# Nanobody substitutions at the interface with a Sparassis crispa protein

The target is the alcohol dehydrogenase-like N-terminal domain-containing protein of Sparassis crispa.

Target sequence: MPAQQKALIVRYKQGPFVIRAVDIPTPGFGELLVKVESSALNPVDWKMQTRGIFITEYPAVLGLDAAGIVVGFGRRVSGFAIGDRVFTEGAFDNAHATFQQYILADADITAKVCTQHAMCPCLPLR

Starting nanobody binder, numbered sequentially along the chain: QVQLQESGGGLVQAGGSLRLSCAASGNISARAIFGWYRQAPGKEREFVAAIRSVHGTIYADSVKGRFTISRDNAKNTVYLQMNSLKPEDTAVYYCASDDTDYWGQGTQVTVSS

Modelled complex:
Amino acid sequence: MPAQQKALIVRYKQGPFVIRAVDIPTPGFGELLVKVESSALNPVDWKMQTRGIFITEYPAVLGLDAAGIVVGFGRRVSGFAIGDRVFTEGAFDNAHATFQQYILADADITAKVCTQHAMCPCLPLR
Amino acid sequence: QVQLQESGGGLVQAGGSLRLSCAASGNISARAIFGWYRQAPGKEREFVAAIRSVHGTIYADSVKGRFTISRDNAKNTVYLQMNSLKPEDTAVYYCASDDTDYWGQGTQVTVSS
């Protein structure tokens, strides 16, 4: 596992998005480490950047939704395995924001997704 | 455009509690983020708390552990429960949302020592 990754960050209030190297976070209790395959750009992400609202520290990583692959997990995580495809919600802090290559995800709000037509217990891939 | 109306402010002794409400009206997005800012006299408006969902909240360090933000989507209302109030919490509290550029008129909170 590399020590650093690429992230899309905002360096100062109302500043532009730029690409920078940042540390890959370590999953803690109840957390997954997810390699992001896609993330949604929601209208709120653009508004947070352009208005500088709801951001408590800079530099900031934004992004509120991600789909990806489980590549690690912390303590007390059950029901997930390395290689699982998942969808998760990001959070306001840099480690859980989704505009980066590797994110932390709260296992309690993360769902497995299916990649096939078959009837399965995971969420369909969209 | 979303409109915001704050209420619930008042005068309270240090150590006391208040619950602020922010009623949102208009065409509100299900994914809207709501939050609270405050402004004391002679100071810049500062962030207090924001909520995306039950699990998606953030707090300024100065209020963490004392204030709780919540929302009732059925009533389109956001709440700020303020416990263990301090004189430095005295300010006009404003509700904010990403769905509008408009600040409300705010609600005054005064904490006496």

All structures and binding effects described here are computed, and none is measured.

## The CDR loops

After R52W/H55K, the binder shows a predicted loss in affinity relative to the starting design. In CDR2, R52 forms a salt bridge with target D65 and hydrogen bonds to the backbone of target L64 and G90. Tryptophan covers nearby surface but loses these polar links, which probably explains the decline. K55, like histidine, rests against target I109.

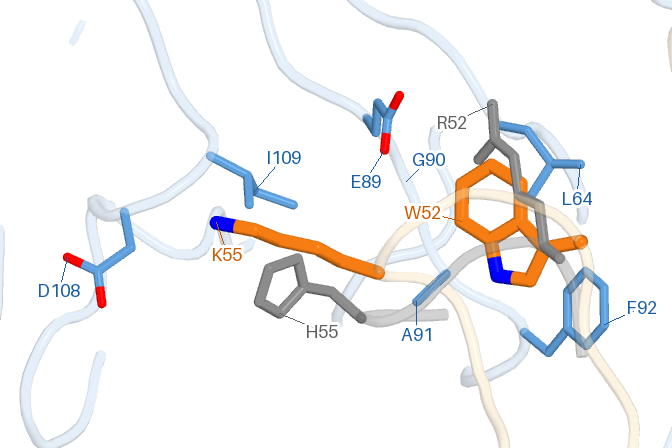
R52W/H55K near target L64, E89, F92 and I109, with old side chains in gray, new ones in orange and target residues in blue. In every panel, a dashed line is a polar contact in that particular model; some don't hold up in repeat predictions, and the text doesn't count them.

The next mutant carries I33V/G56T, and the predicted outcome is an improvement, making it the running best. In CDR1, valine retains isoleucine's contacts with target V44, F54 and F92. In CDR2, threonine adds a hydrogen bond to target E89 and fuller contact with F92, although binder R52 stops packing against both. Neither substitution can be credited alone.

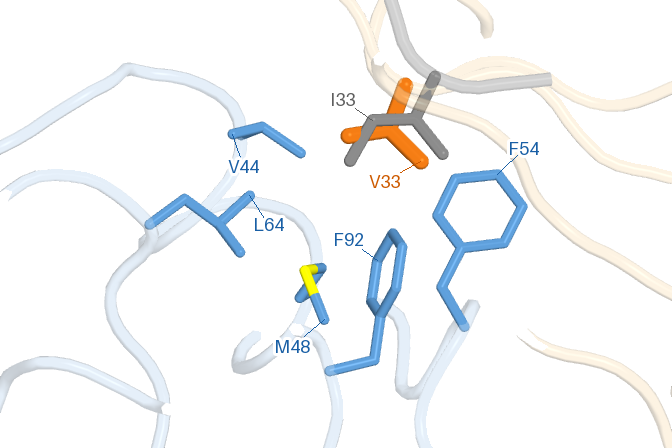
I33V beside target V44, F54 and F92.

D98Y produces weaker predicted binding. The CDR3 aspartate lies against target V44 and K47 and makes a backbone hydrogen bond to K47. Tyrosine loses that bond and only grazes the area, suggesting that its ring fits poorly.

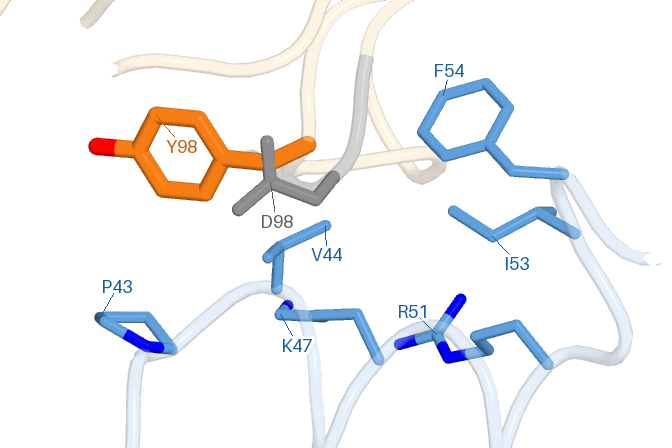
D98Y near target P43, V44, K47 and F54.

## Around target F54

F34I is computed to be roughly neutral for binding and is not retained. This CDR1 phenylalanine only brushes target F54, and isoleucine makes no lasting contact, so there appears to be little to lose.

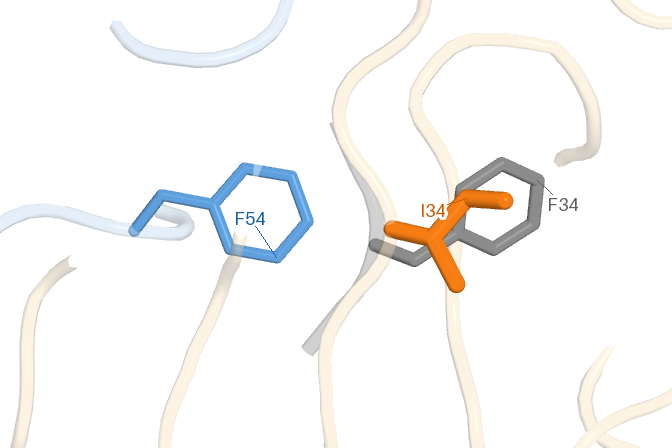
F34I near target F54.

G35V/H55Q sharply lowers predicted affinity. Q55 stays against target I109, while V35 presses on target F54, which the CDR1 glycine hardly reaches. In the binder framework, Y37 loses both its packing with F54 and its hydrogen bond to the F54 backbone, and F47 parts from target T56. The valine may crowd F54 out of position.

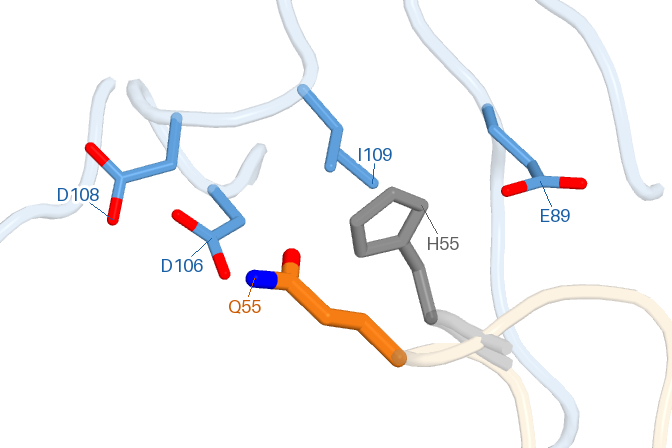
H55Q beside target E89 and I109.

The G35I/A50P pair greatly reduces modelled affinity. I35 meets target F54, and P50 in CDR2 adds target F92 to alanine's contact with F54. Binder R52 gains a hydrogen bond to target N42, but binder V33 separates from both aromatic rings and Y37 again loses its hydrogen bond. Crowding is plausible, though proline may contribute.

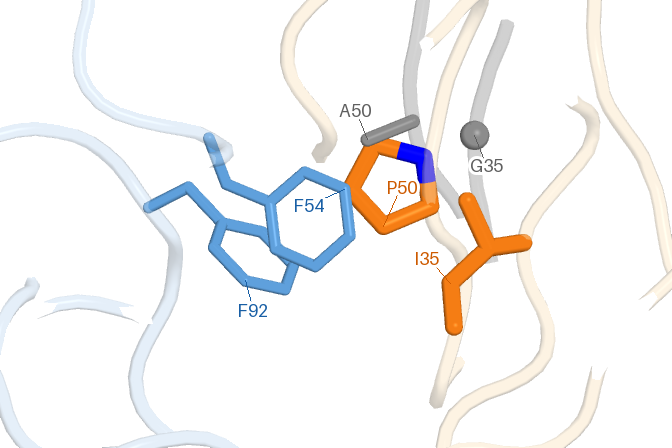
G35I/A50P beside target F54 and F92.

After G35D alone, predicted affinity falls far below that of the running best. Aspartate and binder I58 both come against target F54, but the framework contacts lost with G35V/H55Q disappear again. Because polar and nonpolar replacements alike disrupt the Y37 bond, the likely problem is a lack of room at position 35.

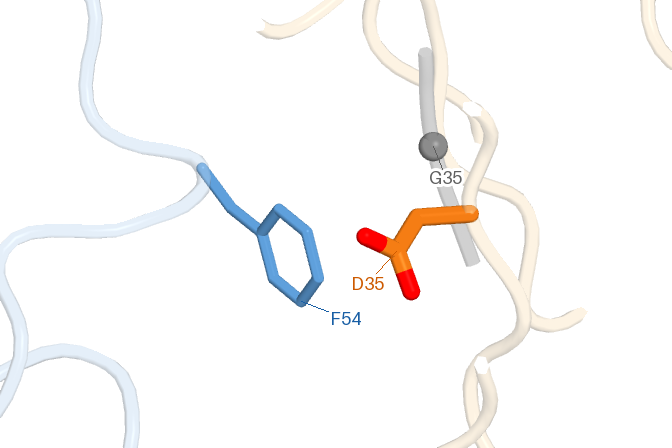
G35D beside target F54.

## CDR2 and CDR3 near the aromatic residues

With T56A/I58N, the predicted outcome is an improvement, and this mutant becomes the running best. A56 gives up the hydrogen bond to target E89 but stays against target F92. N58 also keeps F92, exchanging contact with target T56 for a hydrogen bond to the target F54 backbone. That bond may outweigh the losses, which include binder D98's packing with target K47, but neither substitution is tested alone.

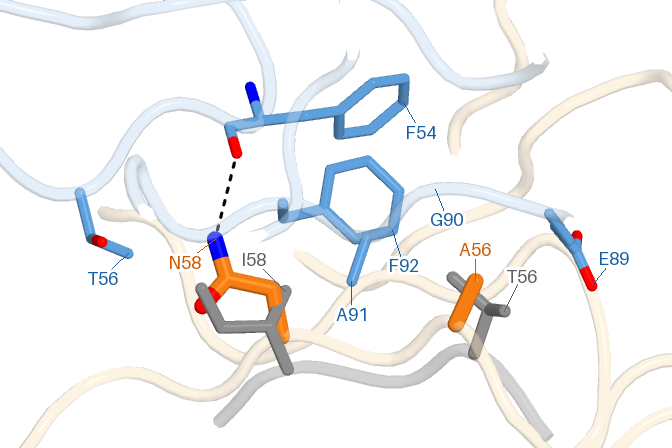
T56A/I58N near target F54, T56, E89 and F92.

A96W/D98Y produces much weaker predicted binding. In CDR3, W96 reaches target I53 as well as the F54 that alanine touches. Y98 keeps the backbone bond to target K47 and lies against P43 and V44. These contacts do not explain the drop. D98Y is already unfavorable alone, and two large rings may be hard to accommodate.

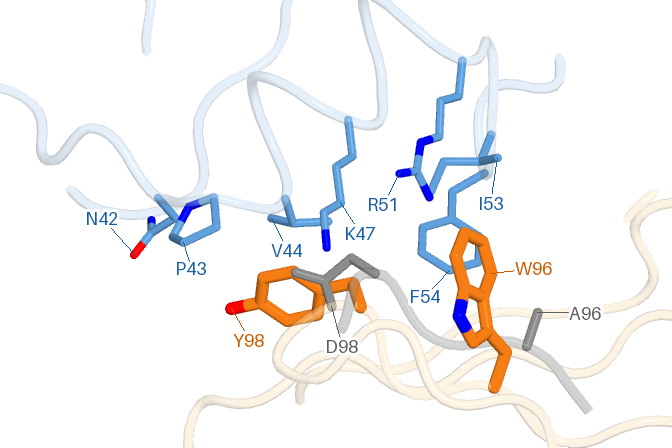
A96W/D98Y near target V44, K47, I53 and F54.

N58R/D98G is about neutral for predicted binding, so the running best stands. R58 keeps the bond to the target F54 backbone, adds one to the F92 backbone and contacts target T56. G98 loses aspartate's hold on target V44 and K47, while binder T100 picks up a backbone bond to K47 and binder A50 reaches F92. Gains and losses may cancel.

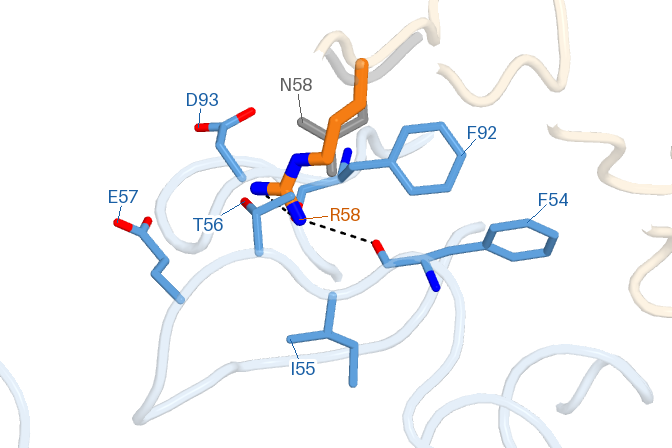
N58R near target F54, T56 and F92.

## Around target D65 and E89

R52K lowers predicted affinity. In the running best, binder R52 forms salt bridges with both target D65 and E89. Lysine keeps D65 and the bond to the target L64 backbone but loses E89, and new contacts from binder A50 and D98 do not compensate. Arginine's broader charged group seems better suited to spanning both carboxylates.

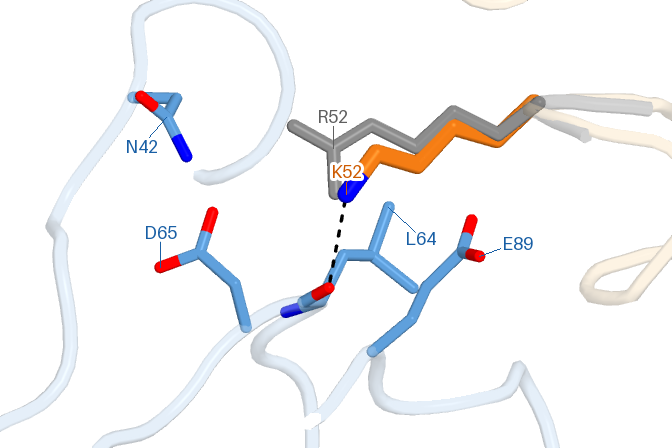
R52K beside target L64, D65 and E89.

The R31N/S53Y pair reduces predicted affinity. In CDR1, N31 replaces a salt bridge to target D65 with a hydrogen bond to target N42. In CDR2, Y53 leans on target E89 instead of hydrogen bonding to it as serine does, and binder R52 loses its E89 salt bridge. Poorer pairing with these acids probably outweighs binder D98's added contacts with target K47 and R51.

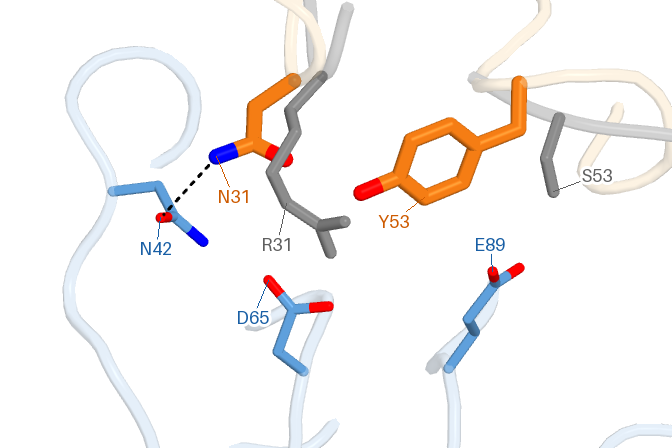
R31N/S53Y near target N42, D65 and E89.

## Nonpolar contacts across the CDRs

After V33T, the binder shows a predicted loss in affinity. Threonine keeps target V44 and F54 but loses F92. It is close to valine in size, so the likely cost is a hydroxyl group in hydrophobic surroundings.

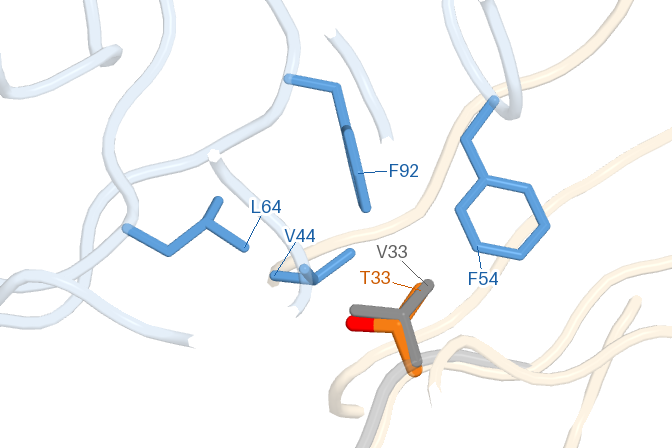
V33T among target V44, F54 and F92.

For V54P/N58V, the predicted outcome is essentially no change, and the pair is not carried forward. Neither valine nor proline at binder position 54 steadily contacts the target. V58 keeps target F92 and trades the F54 backbone bond for contact with target T56, suggesting that packing can stand in for that bond.

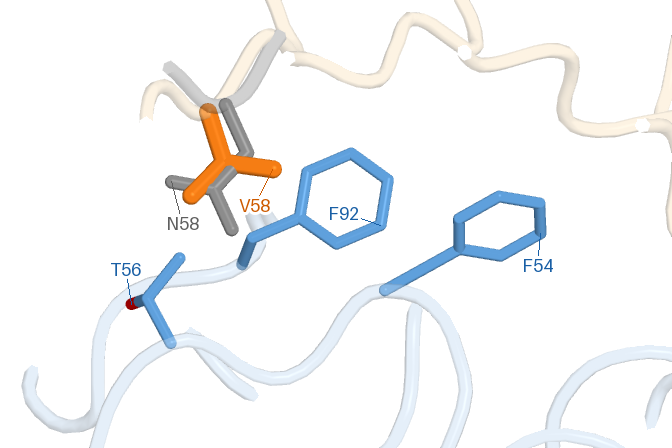
N58V near target F54, T56 and F92.

H55I/T57D produces weaker modelled binding. I55 rests against target I109 as histidine does, and D57, like threonine, only skims target F92. Binder R31 even gains a hydrogen bond to target N42, so the contacts leave this decline unexplained.

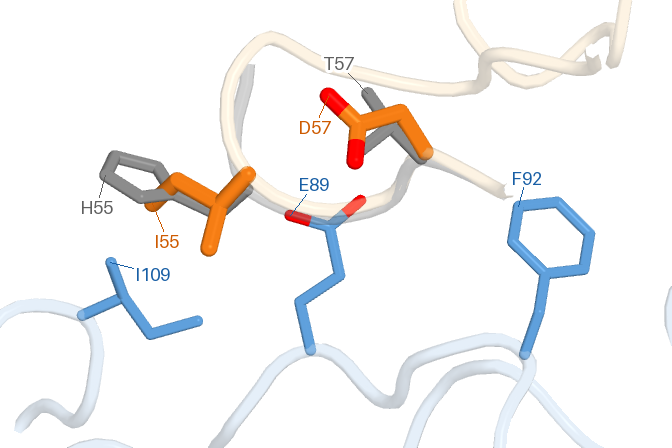
H55I/T57D near target E89, F92 and I109.

A96L is predicted to stabilize binding and becomes the running best. Leucine keeps alanine's contact with target F54 and extends to target I53. Tryptophan reaches the same residues, but the smaller, more flexible leucine plausibly buries this nonpolar surface with less crowding.

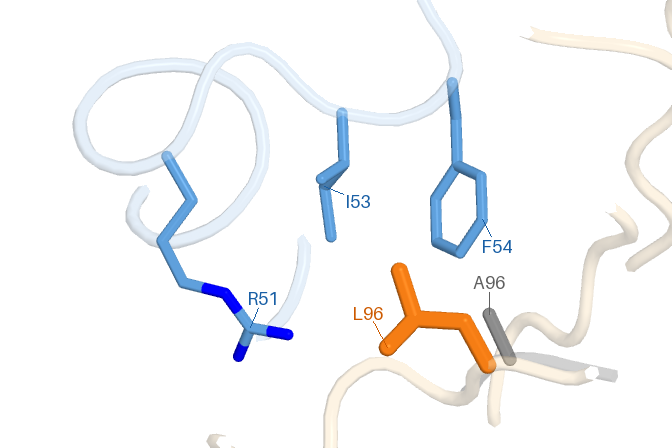
A96L beside target I53 and F54.

## The complete interface

The overall best design carries I33V/G56A/I58N/A96L. It is predicted to bind far better than the starting design, and its interface is modelled with confidence.

Final binder sequence: QVQLQESGGGLVQAGGSLRLSCAASGNISARAVFGWYRQAPGKEREFVAAIRSVHATNYADSVKGRFTISRDNAKNTVYLQMNSLKPEDTAVYYCLSDDTDYWGQGTQVTVSS

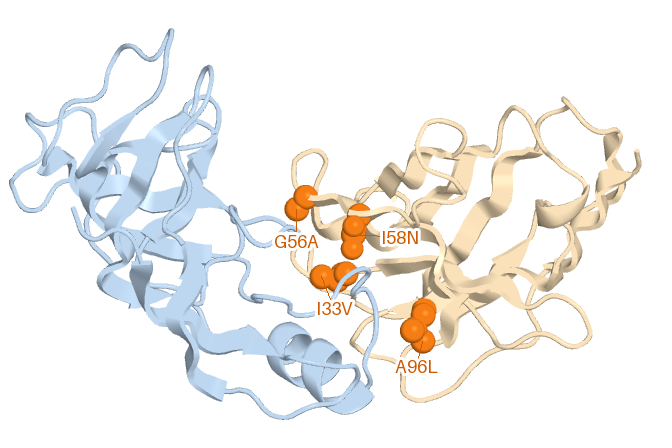
The final complex, with the target in pale blue, the binder in pale orange and side chains that differ from the start as orange spheres.

The predictions favor a close, largely nonpolar fit around target F54, formed by binder V33, Y37, F47, A50 and L96, with Y37 also bonding to the F54 backbone. They favor glycine at binder position 35, valine over threonine at 33 and leucine at 96. Binder A56 and N58 cover target F92, and position 58 appears tolerant, accepting arginine or valine alongside other substitutions.

At target D65 and E89, the predictions favor keeping binder R31, R52 and S53, with arginine preferred to lysine at 52. Binder H55 lies against target I109, and no mutant replacing it improves, though none isolates it. In CDR3, D98 and T100 make backbone bonds to target K47 and R51, respectively, and D101 forms a salt bridge with R51.

The predictions disfavor a side chain at binder position 35, tyrosine at 98, especially together with tryptophan at 96, and the loss of salt bridges to the target's acidic patch.